# Editing an antibody Fv against a RelE/ParE family toxin

The target is a type II toxin-antitoxin system RelE/ParE family toxin from Flavobacteriaceae.

Target sequence: MKNLVFTQEALFDVEEIVFWYENQRLGLSFDFELCLEAQLEYLLKNPNSFQLKYKNVKIIFLKRFPYGLHYIVEKNQIYVIGVFHTSKSPKNWNERIKSSK

Starting Fv, numbered sequentially along each chain: VH: EVQLVESGGGLVQPGGSLRLSCAASGFTFSRYAMSWVRQAPGKGPEWVANINRRGNEIHYVDSVKGRFTISRDNAKNSLYLQMNSLRAEDTAVYYCARVRFLPGAMEYWGQGTLVTVSS VL: DIQMTQSPSSLSASVGDRVTVTCRASEFTYHYLNWYQQKPGKAPKVLIYAAIILQSGVPSRFSGSGSGTDFTLTISSLQPEDFATYYCQQTFSYPWTFGQGTKLEIK

All structures and outcomes here are computed predictions, and none comes from a binding measurement.

## Round 1: light-chain Y30H

The edit Y30H, in light-chain CDR-L1, ranks about the same as the starting design. Tyr30 rests against the target's strand residues Val5 and Tyr79 and forms a hydrogen bond with Tyr79. Histidine keeps that packing and hydrogen-bonds to the target's Gln77 instead. Either polar ring apparently suits this surface. The starting design remains the template, the best design so far, on which the next edit is made.

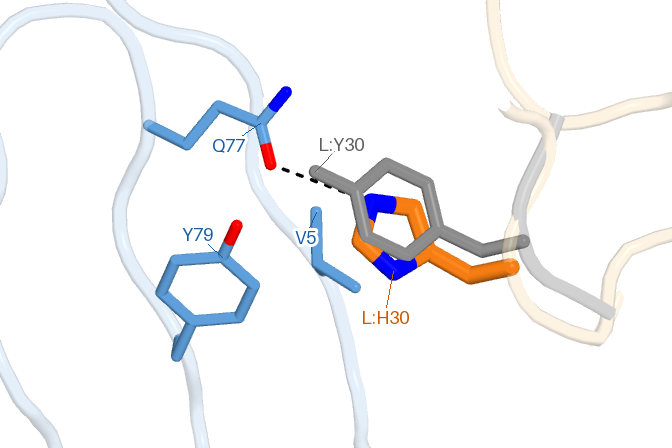
Light-chain Y30H beside the target's Val5, Gln77 and Tyr79, with the old side chain gray, the new one orange and target residues blue. Here and below, any dashes link polar atoms that lie close in one sampled model; the text follows the consensus of the predictions, so the two can differ.

## Round 2: heavy-chain R53H

Making R53H in heavy-chain CDR-H2 is predicted to diminish binding sharply. Arg53 forms salt bridges with Glu33 and Glu37, which lie one turn apart on a target helix. With histidine, the complex cannot be modelled with confidence, so there are no new contacts to inspect. Histidine is shorter and mostly uncharged at neutral pH, which probably makes it a poor partner for these carboxylates. The template keeps Arg53.

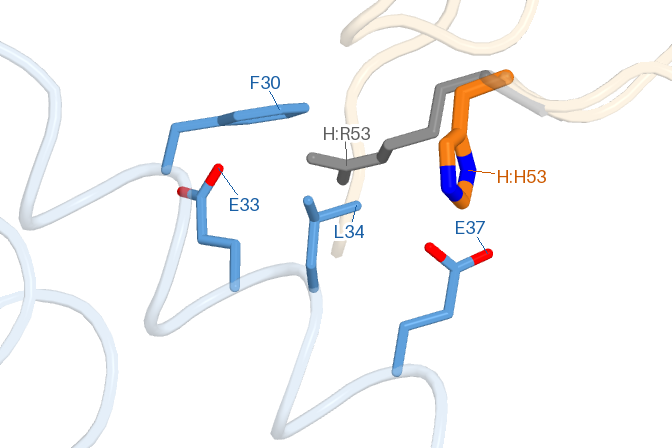
Heavy-chain R53H with the target's Phe30, Glu33, Leu34 and Glu37.

## Round 3: heavy-chain R31K

With R31K in heavy-chain CDR-H1, the design ranks worse than the template. Arg31 lies against the target's Phe30, while the lysine variant yields no reliable binding geometry. Both side chains are positive, so net charge cannot account for the difference, and the contacts leave the cause open. The edit is dropped.

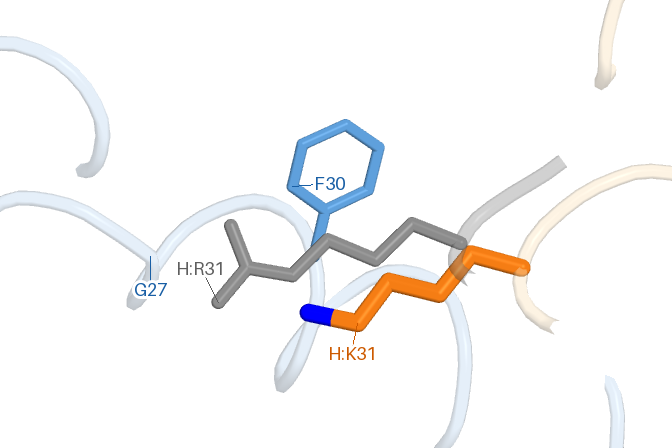
Heavy-chain R31K near the target's Gly27 and Phe30.

## Round 4: light-chain F92N

F92N, in light-chain CDR-L3, leaves predicted binding essentially unchanged. Phe92 covers Asn3 and Val5 on the target's first strand, whereas the smaller, polar asparagine only grazes them. Since giving up the ring has no evident cost, this packing seems to contribute little. The template stays as it is.

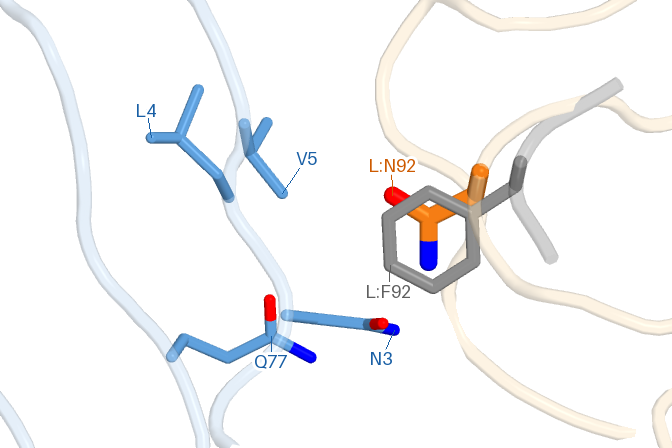
Light-chain F92N with the target's Asn3, Leu4, Val5 and Gln77.

## Round 5: heavy-chain F101L

The F101L variant, edited in heavy-chain CDR-H3, is expected to be a much weaker binder. Phe101 sits against the target's helical residues Glu33, Leu36 and Glu37. Its broad ring can cover both a leucine and the nonpolar stems of glutamates. With Leu101, no dependable placement of the Fv emerges. Hydrophobicity alone appears insufficient here, and the size or flatness of the ring probably matters. Phe101 is retained.

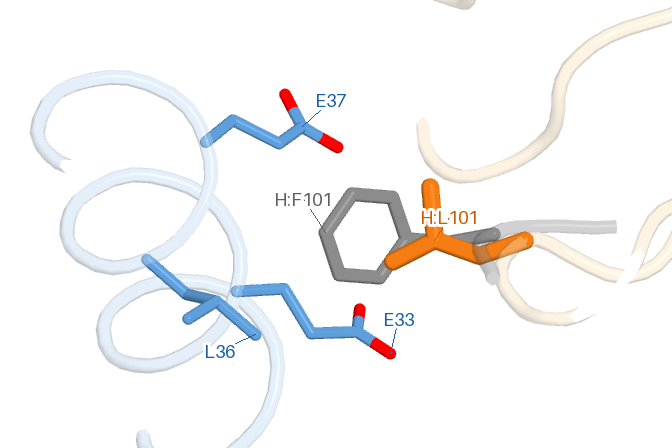
Heavy-chain F101L against the target's Glu33, Leu36 and Glu37.

## Round 6: light-chain Y49N

Introducing Y49N into the light-chain framework is predicted to diminish binding. Tyr49 only brushes the target's Glu15 in the template, yet the asparagine variant has no trustworthy model of the complex. So light a contact hardly explains the loss. One possibility is that the tyrosine ring supports the neighbouring binding loops, a role that the much smaller asparagine could not fill. The edit is not carried forward.

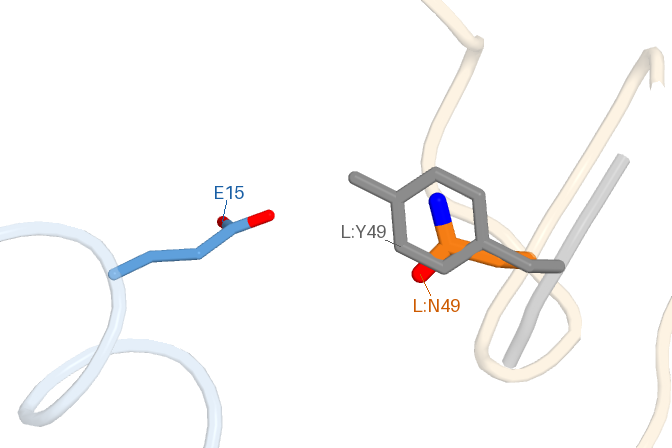
Light-chain Y49N near the target's Glu15.

## Round 7: heavy-chain N52L

N52L, in heavy-chain CDR-H2, ranks worse than the template. Asparagine and leucine both make only glancing contact with the target's Glu37 and Glu41, so the contacts show no clear cause. A nonpolar side chain may be unwelcome beside these acidic residues, or the amide may help shape the loop that carries heavy-chain Arg53. Asn52 stays.

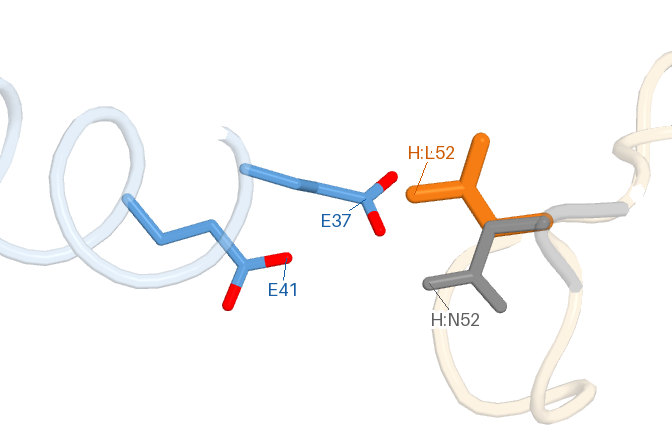
Heavy-chain N52L near the target's Glu37 and Glu41.

## Round 8: heavy-chain R31S

The heavy-chain edit R31S ranks level with the template. Serine, like arginine, sits against the target's Phe30. Evidently this position needs neither a long side chain nor a positive charge, so the lysine result in round 3 cannot simply reflect the loss of arginine. Why lysine fares worse than serine remains unexplained. With no gain, the template keeps Arg31.

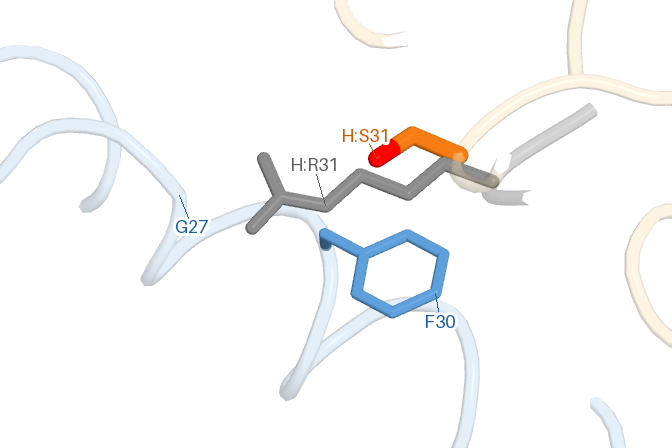
Heavy-chain R31S near the target's Gly27 and Phe30.

## Round 9: light-chain H31A

H31A, in light-chain CDR-L1, is predicted to boost binding. Both histidine and alanine touch Gln8, on the target's first helix, but with alanine the backbone of light-chain Ala50 gains a hydrogen bond to that glutamine. Elsewhere, heavy-chain Arg53 loses its salt bridge to the target's Glu33, and light-chain Phe92 loses contact with the target's Asn3.

A plausible reading is that removing the bulky ring lets Gln8 settle closer to the light chain. Because several contacts shift together, the gain cannot be assigned to the new hydrogen bond alone. The H31A design becomes the template.

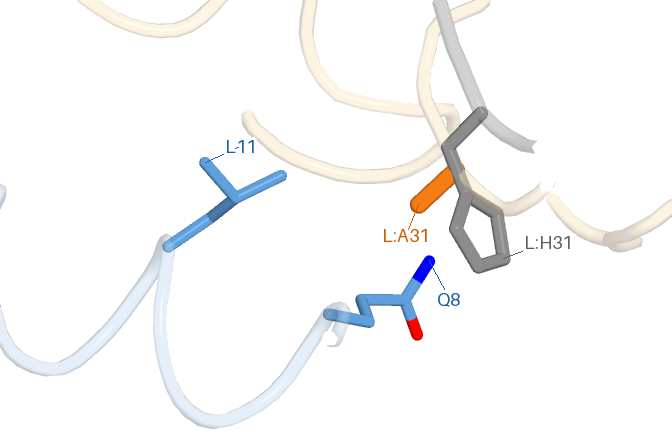
Light-chain H31A beside the target's Gln8 and Leu11.

## Round 10: light-chain A31S

Applied to the new template, light-chain A31S makes no appreciable difference to predicted binding. Serine keeps the contact with the target's Gln8 and adds its own hydrogen bond to it. Meanwhile, the bond from the light-chain Ala50 backbone to Gln8 disappears, as does the packing of heavy-chain Pro103 against the target's Leu11.

The gain and losses seem to cancel. Across histidine, alanine and serine, small size looks more important than any particular hydrogen bond. Ala31 is kept.

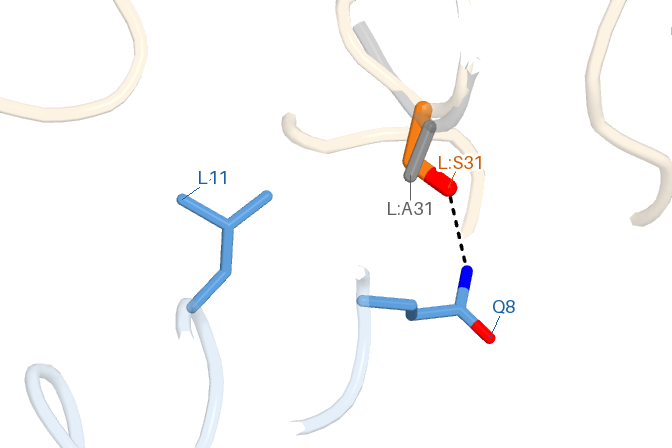
Light-chain A31S beside the target's Gln8 and Leu11.

## Round 11: heavy-chain L102M

The design carrying L102M in heavy-chain CDR-H3 ranks on a par with the template. Leu102 nestles against the target's Phe6, Leu11 and Val14, a hydrophobic patch where the first strand meets the following helix. Flexible methionine reaches the same residues, which probably explains why it is tolerated. The salt bridge from heavy-chain Arg53 to the target's Glu33 also returns, without lifting the ranking. The template retains leucine.

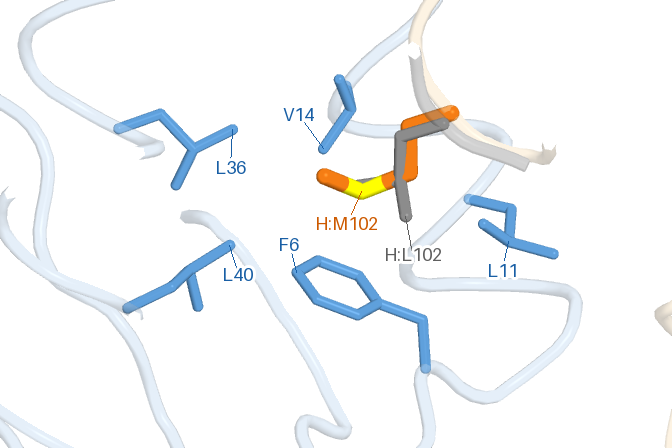
Heavy-chain L102M among the target's Phe6, Leu11, Val14, Leu36 and Leu40.

## Round 12: heavy-chain L102I

With L102I at the same heavy-chain position, the Fv is expected to be a weaker binder. Isoleucine still meets the target's Phe6 and Leu11 but no longer reaches Val14. It has the same atoms as leucine, yet branches at the beta carbon, placing more bulk near the backbone. Leucine and methionine both lack that early branch, suggesting that this patch rewards shape and reach as well as hydrophobicity. The edit is discarded.

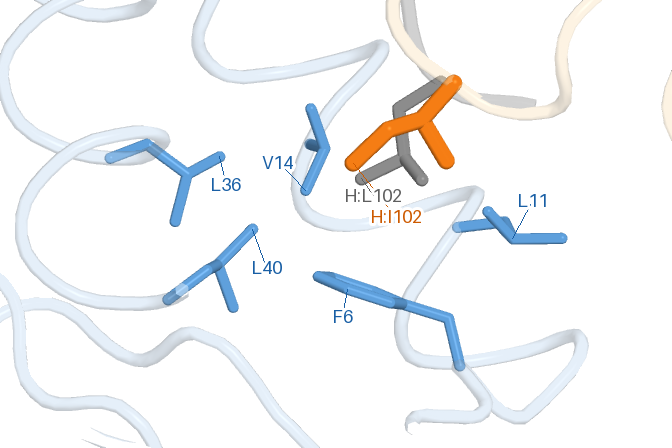
Heavy-chain L102I among the target's Phe6, Leu11, Val14, Leu36 and Leu40.

## Round 13: light-chain I53K

I53K, in light-chain CDR-L2, ranks better than the template. Ile53 leans on the target's Phe12. Lysine preserves that packing and adds a salt bridge to Glu15, one turn further along the same helix. Heavy-chain Arg53 also regains its salt bridge with the target's Glu33.

Lysine seems well matched to this site because its hydrocarbon stem can lie against an aromatic ring while its charged tip reaches a carboxylate. The design with light-chain H31A and I53K becomes the template.

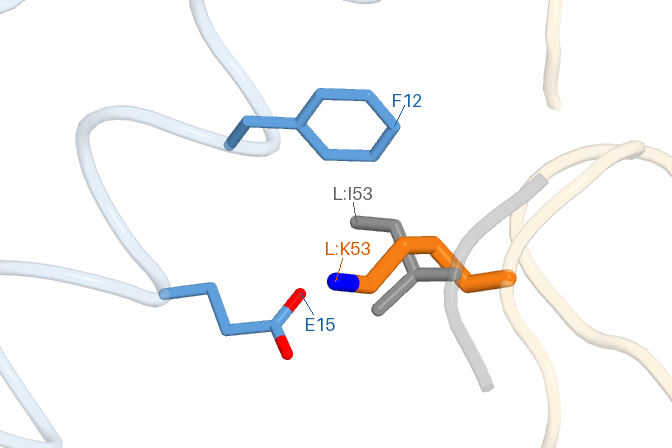
Light-chain I53K with the target's Phe12 and Glu15.

## Round 14: heavy-chain R53L

A large drop in binding is predicted for heavy-chain R53L. In the current template, Arg53 lies against the target's Phe30 and pairs with Glu33 and Glu37. The leucine variant cannot be placed on the target with any certainty. Leucine could in principle pack against an aromatic ring, but it offers nothing to the glutamates. Together with the histidine result, this points to a need for a long, positively charged side chain. Arg53 remains.

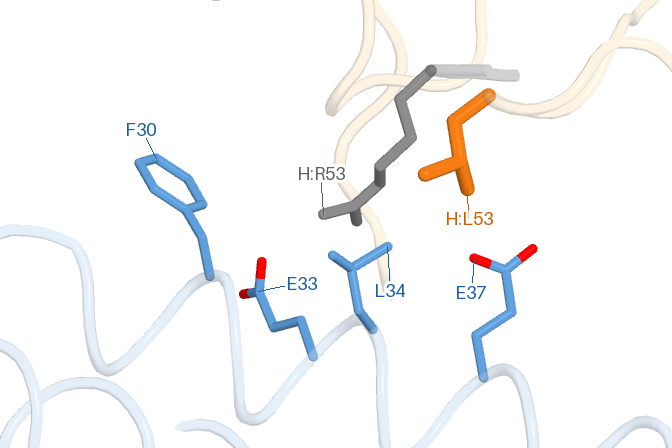
Heavy-chain R53L with the target's Phe30, Glu33, Leu34 and Glu37.

## Round 15: light-chain Y32L

Y32L, in light-chain CDR-L1, ranks far worse than the template. Tyr32 forms a hydrogen bond with the backbone of the target's Phe6. Leucine has no polar group to do so and instead contacts the target's Leu11, which evidently does not compensate. A bond to a strand backbone has strict geometry and may help fix the position of the Fv, although the edit removes both hydroxyl and ring, so their roles cannot be separated. The template keeps Tyr32.

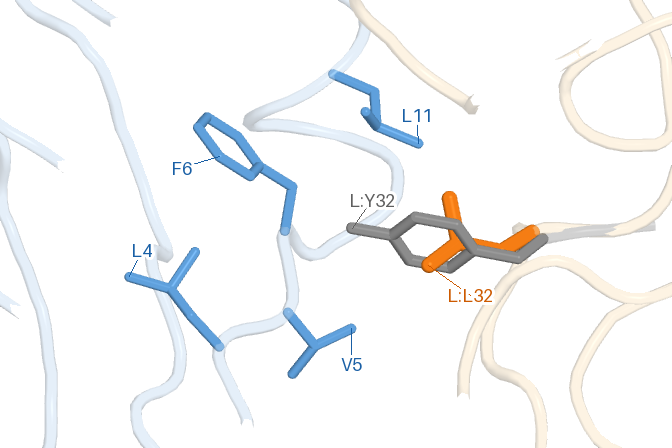
Light-chain Y32L beside the target's Leu4, Val5, Phe6 and Leu11.

## Round 16: light-chain F92N

Light-chain F92N, now made alongside H31A and I53K, ranks about even with the template. Phe92 here packs against only the target's Val5, and asparagine reduces this to a faint touch. The agreement with round 4 supports the view that this contact is peripheral. The template is unchanged.

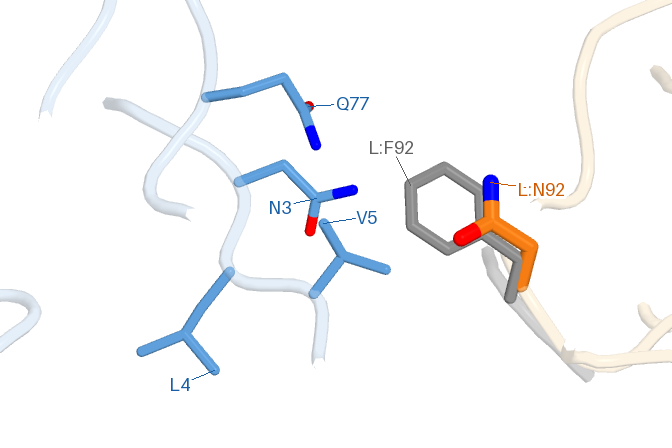
Light-chain F92N with the target's Asn3, Leu4, Val5 and Gln77.

## The resulting design

The best design overall carries light-chain H31A and I53K. It ranks far better than the starting design, and its predicted interface is of moderate confidence.

Final sequence: VH: EVQLVESGGGLVQPGGSLRLSCAASGFTFSRYAMSWVRQAPGKGPEWVANINRRGNEIHYVDSVKGRFTISRDNAKNSLYLQMNSLRAEDTAVYYCARVRFLPGAMEYWGQGTLVTVSS VL: DIQMTQSPSSLSASVGDRVTVTCRASEFTYAYLNWYQQKPGKAPKVLIYAAIKLQSGVPSRFSGSGSGTDFTLTISSLQPEDFATYYCQQTFSYPWTFGQGTKLEIK

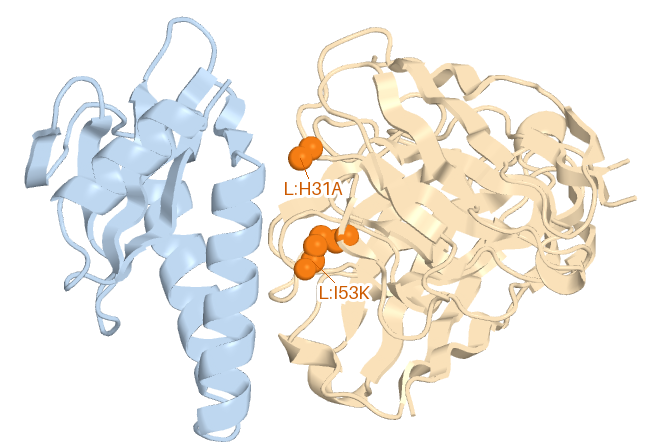
The whole final complex, with the target pale blue, the binder pale orange and the side chains that differ from the start shown as orange spheres.

## What this target wants from a binder

On the heavy chain, the predictions favor Arg53 facing the target's Glu33 and Glu37, with the aromatic Phe101 against the same helix. Position 102 suits leucine or methionine, which span the target's Phe6, Leu11 and Val14. Heavy-chain Arg100 pairs with the target's Glu15 in both the starting and final models, although no edit tests it.

On the light chain, they favor Tyr32 bonded to the backbone of the target's Phe6, a small residue at position 31 beside Gln8, and Lys53 reaching across Phe12 to Glu15. Framework Tyr49, which hydrogen-bonds to that glutamate in the final model, is also worth keeping. There is more latitude at light-chain position 30, which accepts histidine, light-chain position 92, which accepts asparagine, and heavy-chain position 31, which accepts serine.

The predictions weigh most heavily against replacing heavy-chain Arg53 with histidine or leucine, and against putting leucine in place of heavy-chain Phe101 or light-chain Tyr32. They also disfavor heavy-chain Lys31, Leu52 and Ile102, and light-chain Asn49. Overall, they favor long, positive side chains at position 53 of each chain to meet the target's glutamates, well-fitted packing from CDR-H3, and room for the target's Gln8.